# A nanobody against the cysteine-rich CPCC protein

The starting design was a 121-residue nanobody (VHH), modelled against a helical surface and neighbouring loops of a cysteine-rich CPCC protein from Micromonosporaceae. All structures and binding changes described here were computational predictions, not experimental observations.

Target sequence: MSGPTGPVAAARTSGWATLAALPRLWNAAPVGEQSVPVACPCCASRTGGGTCPVCFWTDDGQTDTDADVVRGGPNGDLSLSHARLNFAVYGASHPRYQDMVRAPRPDELP

Starting nanobody: QVQLVESGGGSVQAGGSLRLSCAASGVTGRILIMGWFRQAPGKQREFVAAITIGGGTPYYADSVKGRFTITRDNAKNTMYLQMDSLKPEDTAVYYCNAIIRESPRTIGAYWGQGTQVTVSS

Backbone model:
Amino acid sequence: MSGPTGPVAAARTSGWATLAALPRLWNAAPVGEQSVPVACPCCASRTGGGTCPVCFWTDDGQTDTDADVVRGGPNGDLSLSHARLNFAVYGASHPRYQDMVRAPRPDELP
Amino acid sequence: QVQLVESGGGSVQAGGSLRLSCAASGVTGRILIMGWFRQAPGKQREFVAAITIGGGTPYYADSVKGRFTITRDNAKNTMYLQMDSLKPEDTAVYYCNAIIRESPRTIGAYWGQGTQVTVSS
């Protein structure tokens, strides 16, 4: 369930397209929580909605179809489209959040 | 599988122009947005411009607004960055990026290898 607390080689994603692809195999436990946590629309980590600890996007219900809309709520002037680009570079939905986020745990990977 | 290939980089004098291209191949999912980032030596990679595929909405960093124009050829999965009024501060390696919906629950980010742009004063 909880990931390792030590090395985070997979956390080097900010400088390159990682490969965050994949291992759905790590997300196998519908134990005690009854369902798979909701994926963050920005980074795809399964962090359960709300404000994502991996990228700091706050799930306001936006999806691919309205990703360009700036809603002005908890995400301010940031659209989901822009947040997705920022995450690919900075490891956060905006550079201002880089010190507030963490790498996804193995059980949060898509 | 997914490959992004940049082209069009080079050296120009300040005030000159260059046009970068990024061609995506091997894509089996849906490209949501493509963009350009740049990295000067010793600096963090920074956003330059991006364009969404469905709506064609362009985004620009403040430092390039009015000088750079991003466009896309949807039929070819190719994105272009026209860079006008280039300044020495624009010197960097420019990287193409794509955000792709691979499944209902999975999006991926992909990067090209970079193309050098050098602007001499």

Numbering runs sequentially along each chain and follows no antibody scheme. Target residues are identified as such; all others belong to the nanobody.

Ile33, Phe37 and Ala50 gathered around target Leu85, while framework residues Phe37, Arg45 and Trp111 covered target Val89. Phe47 made a backbone hydrogen bond with target Tyr90. The binding loops, or CDRs, added polar contacts: Thr52, Thr57 and Tyr59 in CDR2 hydrogen-bonded to target Asp68, and Arg101 in CDR3 formed a salt bridge with target Asp64.

Each candidate was made from the best design so far, the incumbent, and compared with it.

## Candidate 1

The changes p.Arg101Leu/p.Ser103Ala/p.Ala109Gly were predicted to destabilize the complex greatly and were discarded. Arg101 had paired with target Asp64, despite lying near the positive target Arg84. Ser103 had no steady contact, and Ala109 only grazed target Ala88. No reliable pose emerged. Leucine cannot form a salt bridge, a plausible cause, although glycine may also have loosened CDR3.

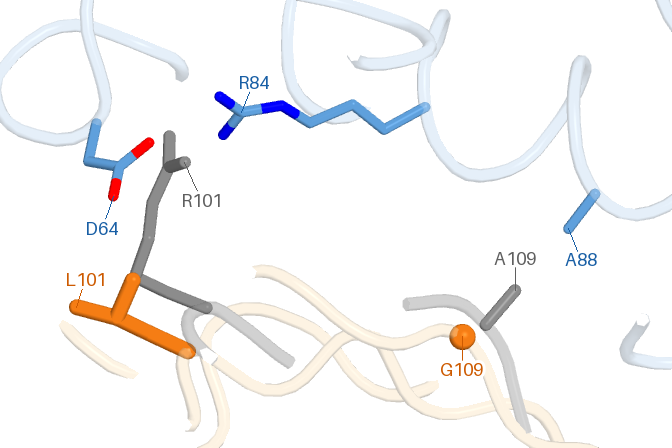
The changes p.Arg101Leu/p.Ala109Gly are overlaid on the earlier pose, with old side chains gray, new ones orange, and target Asp64, Arg84 and Ala88 blue. These views use one predicted model apiece and draw its polar contacts as dashes; some don't hold up in repeat predictions, and the text doesn't count them.

## Candidate 2

With p.Arg30Ser/p.Thr106Gly, predicted affinity was essentially unchanged, and the incumbent stayed. Neither position, in CDR1 and CDR3 respectively, held a steady target contact before or after. The pose shifted and Tyr59 lost its hydrogen bond to target Asp68, suggesting that this particular bond was dispensable.

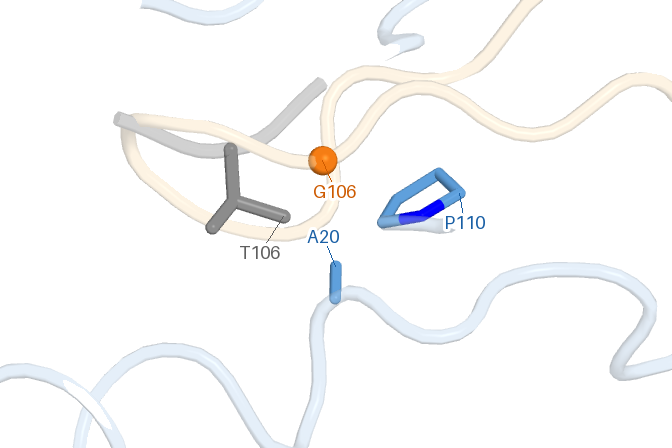
The change p.Thr106Gly is shown with target Ala20 and Pro110.

## Candidate 3

The candidate carrying p.Ile33Leu/p.Tyr59His/p.Ser103Val was far inferior by the score and was dropped. Ile33 had rested against target Ser81 and Leu85, while Tyr59 bonded to target Asp68 and Ser79 and leaned on target His82. The new complex could not be placed with confidence. Histidine's shorter reach or leucine's different branching may have spoiled the fit; Ser103 had no steady contact to lose.

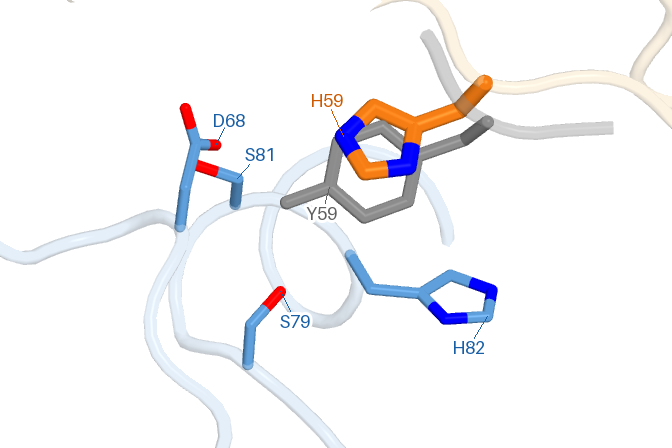
The change p.Tyr59His is shown with target Asp68, Ser79, Ser81 and His82.

## Candidate 4

Predicted affinity decreased sharply with p.Ile99Tyr/p.Arg101Thr, leaving the incumbent in place. Ile99 had lightly touched target Arg84, Leu85 and Ala88, so a tyrosine ring might have crowded the helix. Threonine, short and neutral, could not replace the salt bridge from Arg101 to target Asp64. Without a dependable pose, both explanations remained inferences.

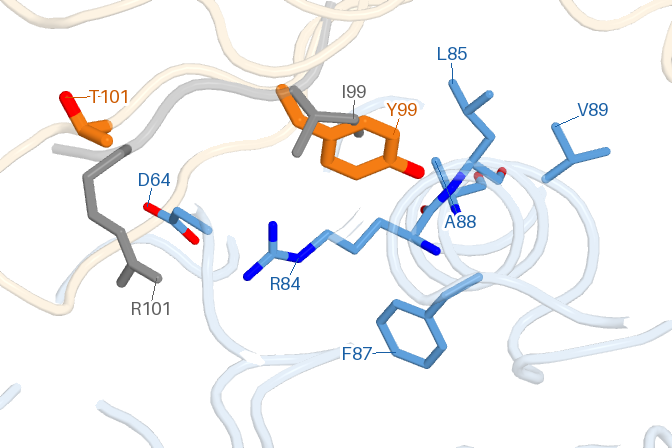
The changes p.Ile99Tyr/p.Arg101Thr are overlaid on the earlier pose with target Asp64, Arg84, Leu85 and Ala88.

## Candidate 5

The pair p.Ile33Asp/p.Ile99Met was expected to hurt binding severely and was not kept. Both isoleucines had faced target Leu85, Ile33 closely and Ile99 marginally, and their replacements could not be positioned reliably. Burying aspartate against a leucine would strip water from a charge without offering it a partner. That was a likely cost, though the flexible methionine could have contributed.

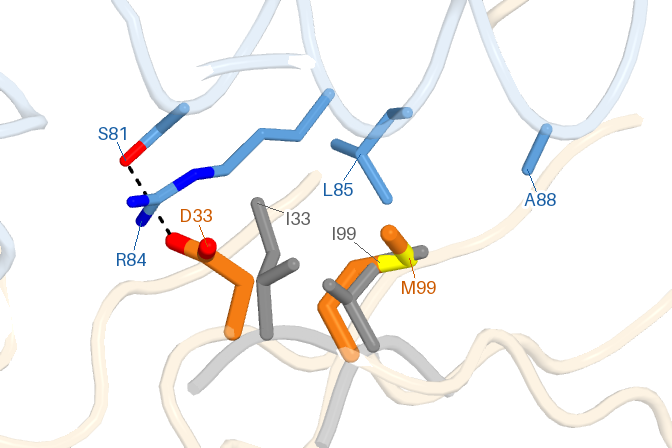
The changes p.Ile33Asp/p.Ile99Met appear with target Ser81, Arg84, Leu85 and Ala88.

## Candidate 6

In CDR3, p.Arg105Trp/p.Ile107Val was predicted to destabilize the complex strongly and was rejected. Arg105 had sat near the like-charged target Arg46, and Ile107 against target Ala44 and Arg84. Despite removing a possible repulsion, the candidate had no convincing pose. Tryptophan may have been too bulky, or valine too short to preserve the packing.

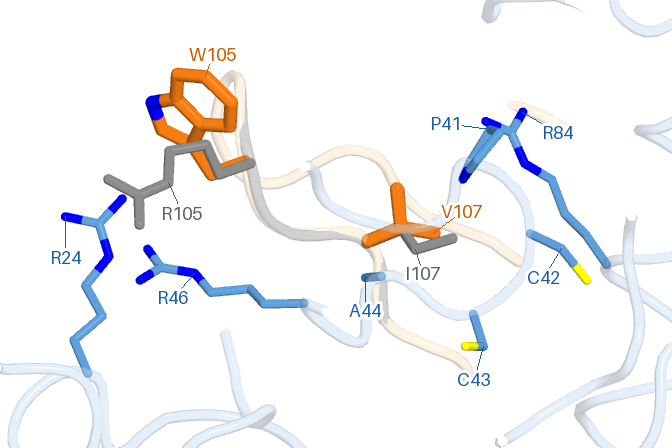
The changes p.Arg105Trp/p.Ile107Val are overlaid on the earlier pose with target Ala44, Arg46 and Arg84.

## Candidate 7

A large decrease in predicted affinity followed p.Ala50Met/p.Ala109Ile, so the incumbent stood. The methyl group of Ala50 had fitted against target Leu85, and that of Ala109 had brushed target Ala88. Larger side chains at either site could have held the helix away, however hydrophobic they were, but the new geometry was too uncertain to show this.

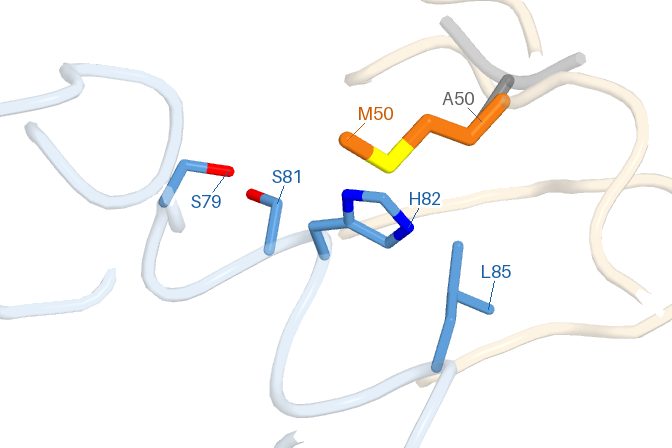
The change p.Ala50Met is shown with target Ser79, Ser81, His82 and Leu85.

## Candidate 8

The combination p.Arg105Ser/p.Ala109Thr was expected neither to help nor to hurt and was not adopted. Ser105 shed the positive charge near target Arg46 and made only glancing contacts there and with target Ala39, Ala44 and Pro110. Thr109 met target Ala88 more closely than alanine had. In the shifted pose, Phe47 also packed against target Leu85 and Thr57 against target Asp68, yet these extra contacts brought no evident advantage.

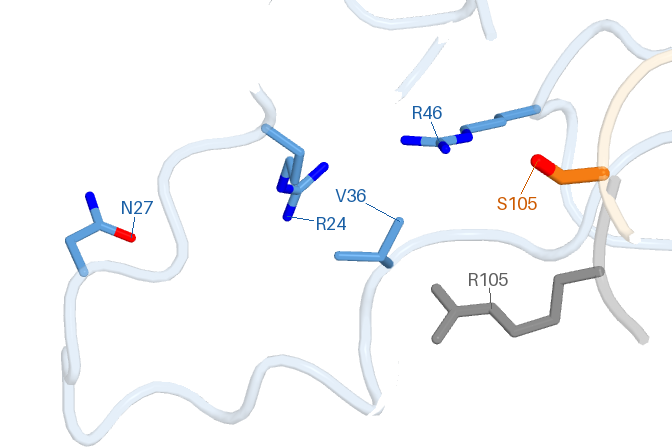
The change p.Arg105Ser appears with target Arg24, Asn27, Val36 and Arg46.

## Candidate 9

By the score, p.Thr57Ser/p.Arg105Gly/p.Ala109Ser was about level with the incumbent, which remained. Ser57 lost threonine's hydrogen bond to target Asp68, and Tyr59 lost its bond to target Ser79 as the pose moved. Gly105 skimmed target Ala39 and Ala44, while position 109 still grazed target Ala88. Relief of repulsion near target Arg46 may have offset the lost bonds, or they may have mattered little.

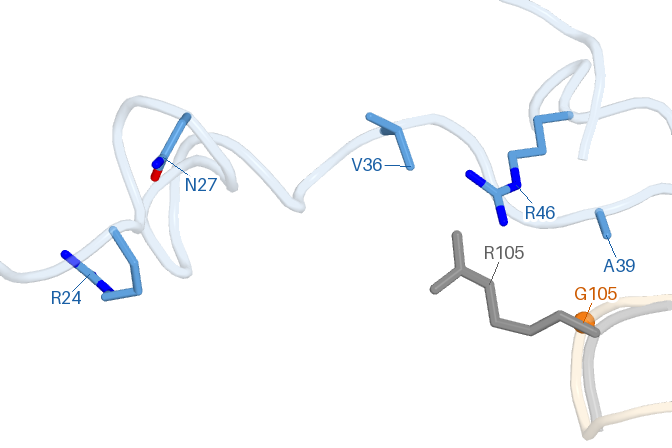
The change p.Arg105Gly is shown with target Arg24, Ala39 and Arg46.

## Candidate 10

Predicted affinity increased with p.Gly55Arg/p.Pro58Leu, and this candidate became the incumbent. Neither CDR2 position had held a steady contact. Arg55 now lightly touched target Thr65, Asp68 and Val69, while Leu58 remained unengaged. The pose shifted, with Thr57 settling against target Asp68 and Tyr59 losing its bond to that residue. A positive charge near the aspartate may have helped, as may releasing proline's backbone constraint.

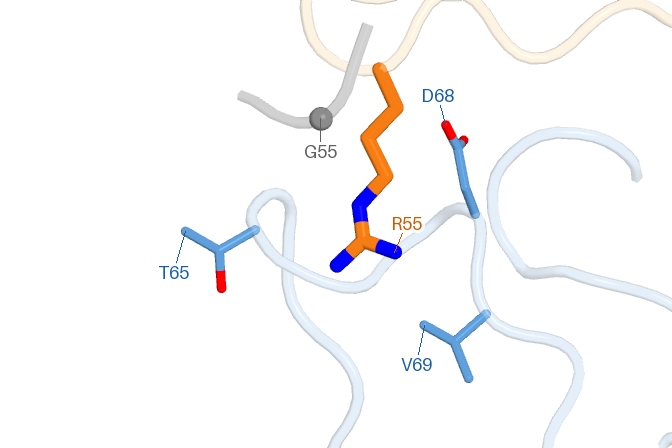
The change p.Gly55Arg appears with target Thr65, Asp68 and Val69.

## Candidate 11

Against the new incumbent, p.Tyr59Leu/p.Arg101Leu was far inferior by the score and was discarded. Tyr59 had bonded to target Ser79 and rested on target Ser81, while Arg101 still paired with target Asp64. Leucine offers neither a hydroxyl nor a charge, so lost polar contacts could explain why no trustworthy pose was found.

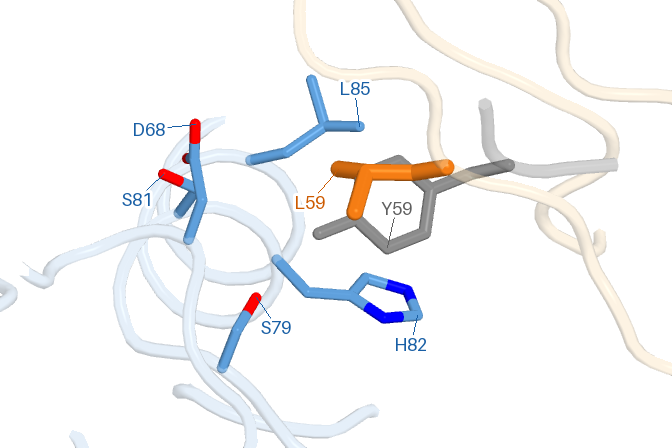
The change p.Tyr59Leu is shown with target Asp68, Ser79, Ser81 and His82.

## Candidate 12

The changes p.Thr57Tyr/p.Thr106Phe were expected to hurt binding greatly and were dropped. Thr57 had both packed against and hydrogen-bonded to target Asp68, whereas Thr106 had no steady partner. The new arrangement was unresolved. Because serine at 57 and glycine at 106 had been tolerated earlier, aromatic bulk at one or both sites seemed a likelier cause than the loss of threonine.

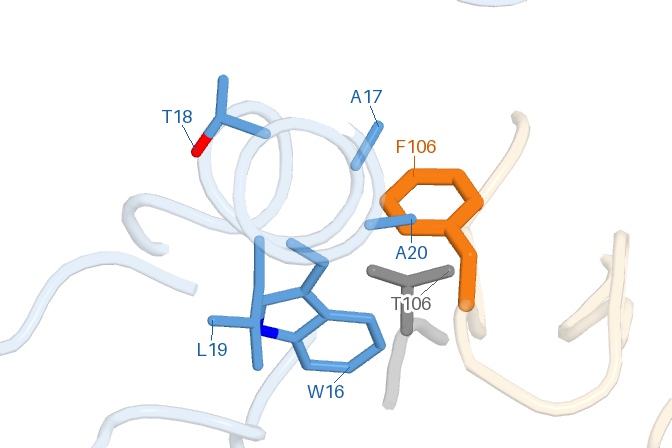
The change p.Thr106Phe is overlaid on the earlier pose with target Trp16 through Ala20.

## Candidate 13

The pair p.Arg105Val/p.Thr106Gly was predicted to stabilize the complex and was carried forward. Arg105 had by then only brushed target Ala44; Val105 packed against target Ala39. Gly106 gained a light touch on target Ala44, and Arg45 regained its contact with target Val89. A compact nonpolar side chain plausibly suited the alanine surface. Glycine at 106 had appeared in neutral candidate 2, which hinted at a role for valine without isolating it.

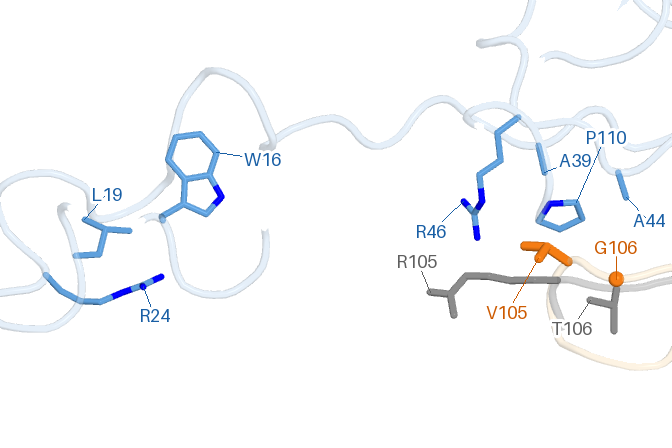
The changes p.Arg105Val/p.Thr106Gly appear with target Ala39, Ala44 and Arg46.

## Candidate 14

With p.Leu32Ala/p.Arg55Pro, predicted affinity decreased steeply, and the incumbent was retained. Leu32 had lain against target Asp64, and Arg55 had come to rest on target Asp68. No credible pose resulted. Alanine would shrink the first contact, while proline would remove a complementary charge and restrict the CDR2 backbone; either could have been responsible.

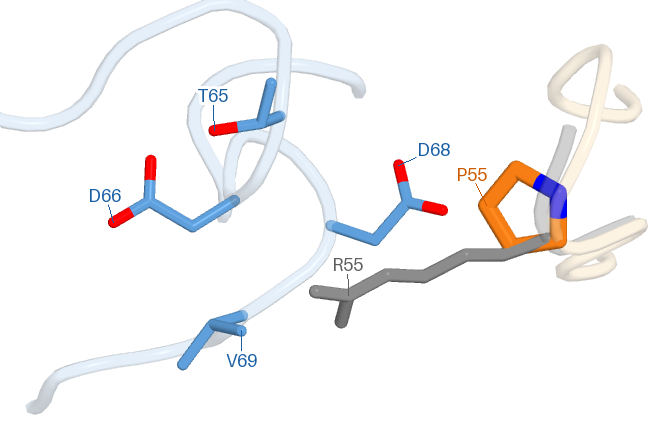
The change p.Arg55Pro is overlaid on the earlier pose with target Thr65, Asp66, Asp68 and Val69.

## Candidate 15

The candidate with p.Met34Arg/p.Gly54Ala/p.Asn97Gly was superior by the score and became the incumbent. Direct contacts did not explain this: none of the new residues steadily touched the target, and Asn97's faint contacts with target Leu85 and Ala88 vanished. Elsewhere, Phe47 gained packing against target Val89 and Tyr90, and Ile99 against target Arg84, while Phe37 left target Leu85. Removing the asparagine side chain may have let the helix settle differently.

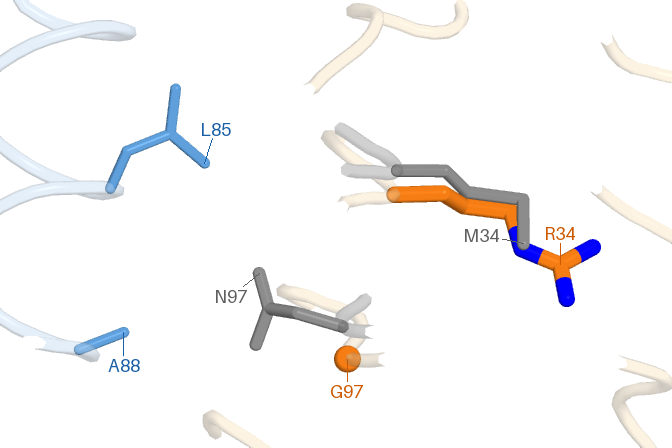
The changes p.Met34Arg/p.Asn97Gly are shown with target Leu85 and Ala88.

## Candidate 16

Introducing p.Ile33Phe/p.Val105Tyr was predicted to destabilize the complex severely, so neither change was kept. Ile33 had fitted against target Ser81 and Leu85, and Val105 against target Ala39. Rigid aromatic rings may have overfilled sites that accommodated branched aliphatic groups, although no reliable pose was available to locate a clash.

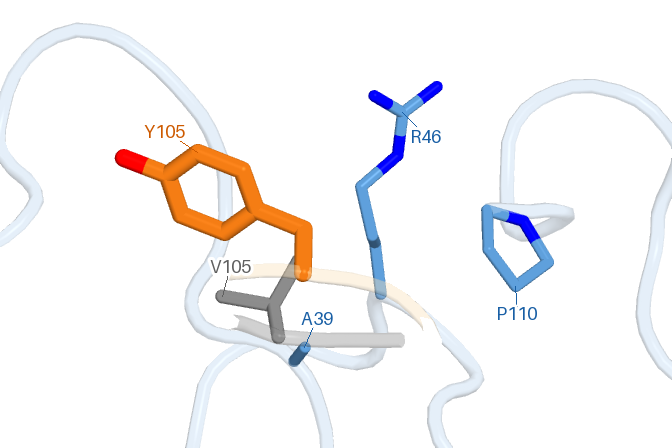
The change p.Val105Tyr appears with target Ala39, Arg46 and Pro110.

## Candidate 17

The set p.Arg30Tyr/p.Leu32Gly/p.Ile99Met was expected to hurt binding badly and was rejected. Arg30, once unengaged, formed a salt bridge in this incumbent with target Asp64, which Leu32 also touched. Ile99 lay against target Arg84, Leu85 and Ala88. The candidate's placement was uncertain, but it probably lost both charge pairing and packing at the aspartate, and methionine may have fitted the helix less well.

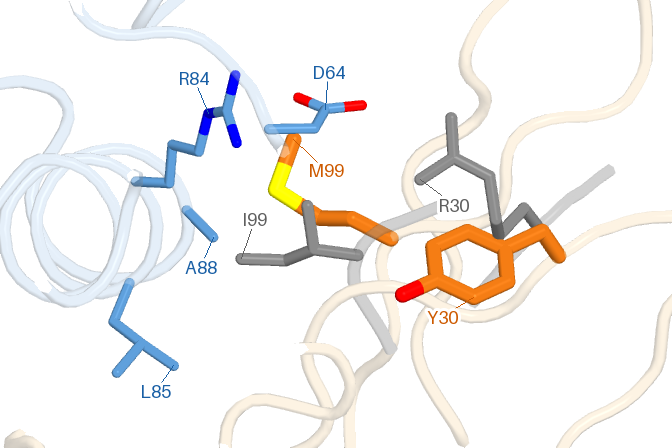
The changes p.Arg30Tyr/p.Ile99Met are overlaid on the earlier pose with target Asp64, Arg84, Leu85 and Ala88.

## Candidate 18

Predicted affinity decreased greatly with p.Ala50Phe/p.Tyr59Ser/p.Arg101His, and the incumbent stayed. Ala50 and Tyr59 had both contacted target Leu85, with the tyrosine also covering target Ser81 and His82 and bonding to target Ser79. No firm pose emerged. Crowding by phenylalanine, loss of the tyrosine ring, and histidine's inability to match arginine's salt bridge to target Asp64 were all possible causes.

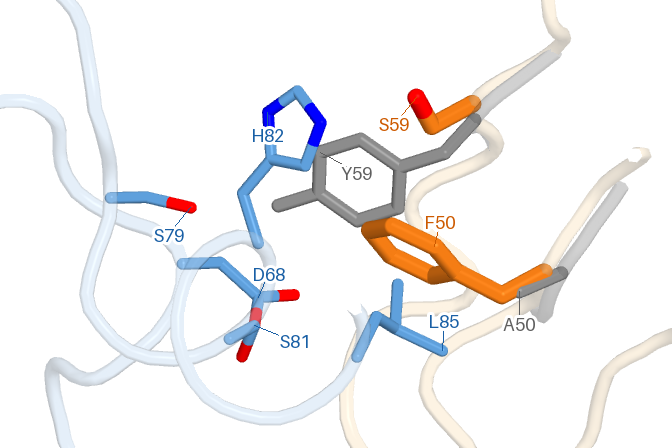
The changes p.Ala50Phe/p.Tyr59Ser are overlaid on the earlier pose with target Ser79, Ser81, His82 and Leu85.

## The resulting design

Candidate 15 was the best overall, far superior to the start by the score and with a confidently predicted interface. It carried p.Met34Arg/p.Gly54Ala/p.Gly55Arg/p.Pro58Leu/p.Asn97Gly/p.Arg105Val/p.Thr106Gly.

Final nanobody: QVQLVESGGGSVQAGGSLRLSCAASGVTGRILIRGWFRQAPGKQREFVAAITIARGTLYYADSVKGRFTITRDNAKNTMYLQMDSLKPEDTAVYYCGAIIRESPVGIGAYWGQGTQVTVSS

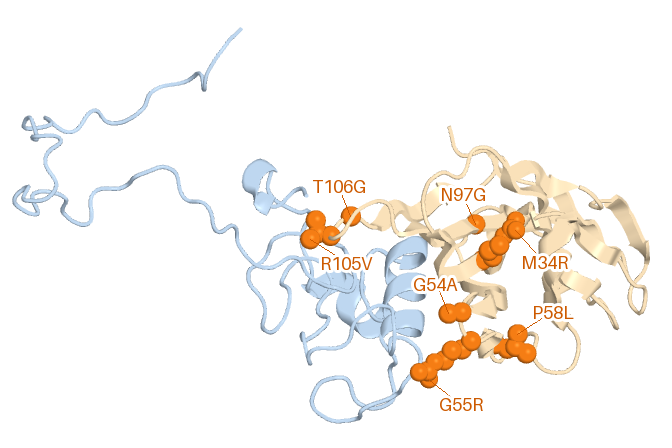
The whole final complex is shown with the target pale blue, the nanobody pale orange, and side chains that differ from the start as orange spheres.

## What this target wants from a binder

The predictions favored close, largely nonpolar packing over target Leu85, Ala88 and Val89. This came from isoleucines at 33 and 99, a small Ala50, and the framework aromatics Phe37, Phe47 and Trp111. Tyr59 contributed a ring against the helix and a hydrogen bond to target Ser79.

At the target's acidic loop, they favored positive charges and hydrogen-bond donors. Arg30 and Arg101, supported by Leu32, met target Asp64, while Thr52, Arg55 and Thr57 met target Asp68. Near target Ala39, the preferred combination was a compact, uncharged Val105 followed by Gly106.

The predictions disfavored candidates that introduced aromatic bulk at 33, 50, 57, 99, 105 or 106, placed a charge at 33, shortened Leu32, or replaced Tyr59 or Arg101. Every candidate combined several changes, so these preferences describe combinations more securely than they describe any single residue.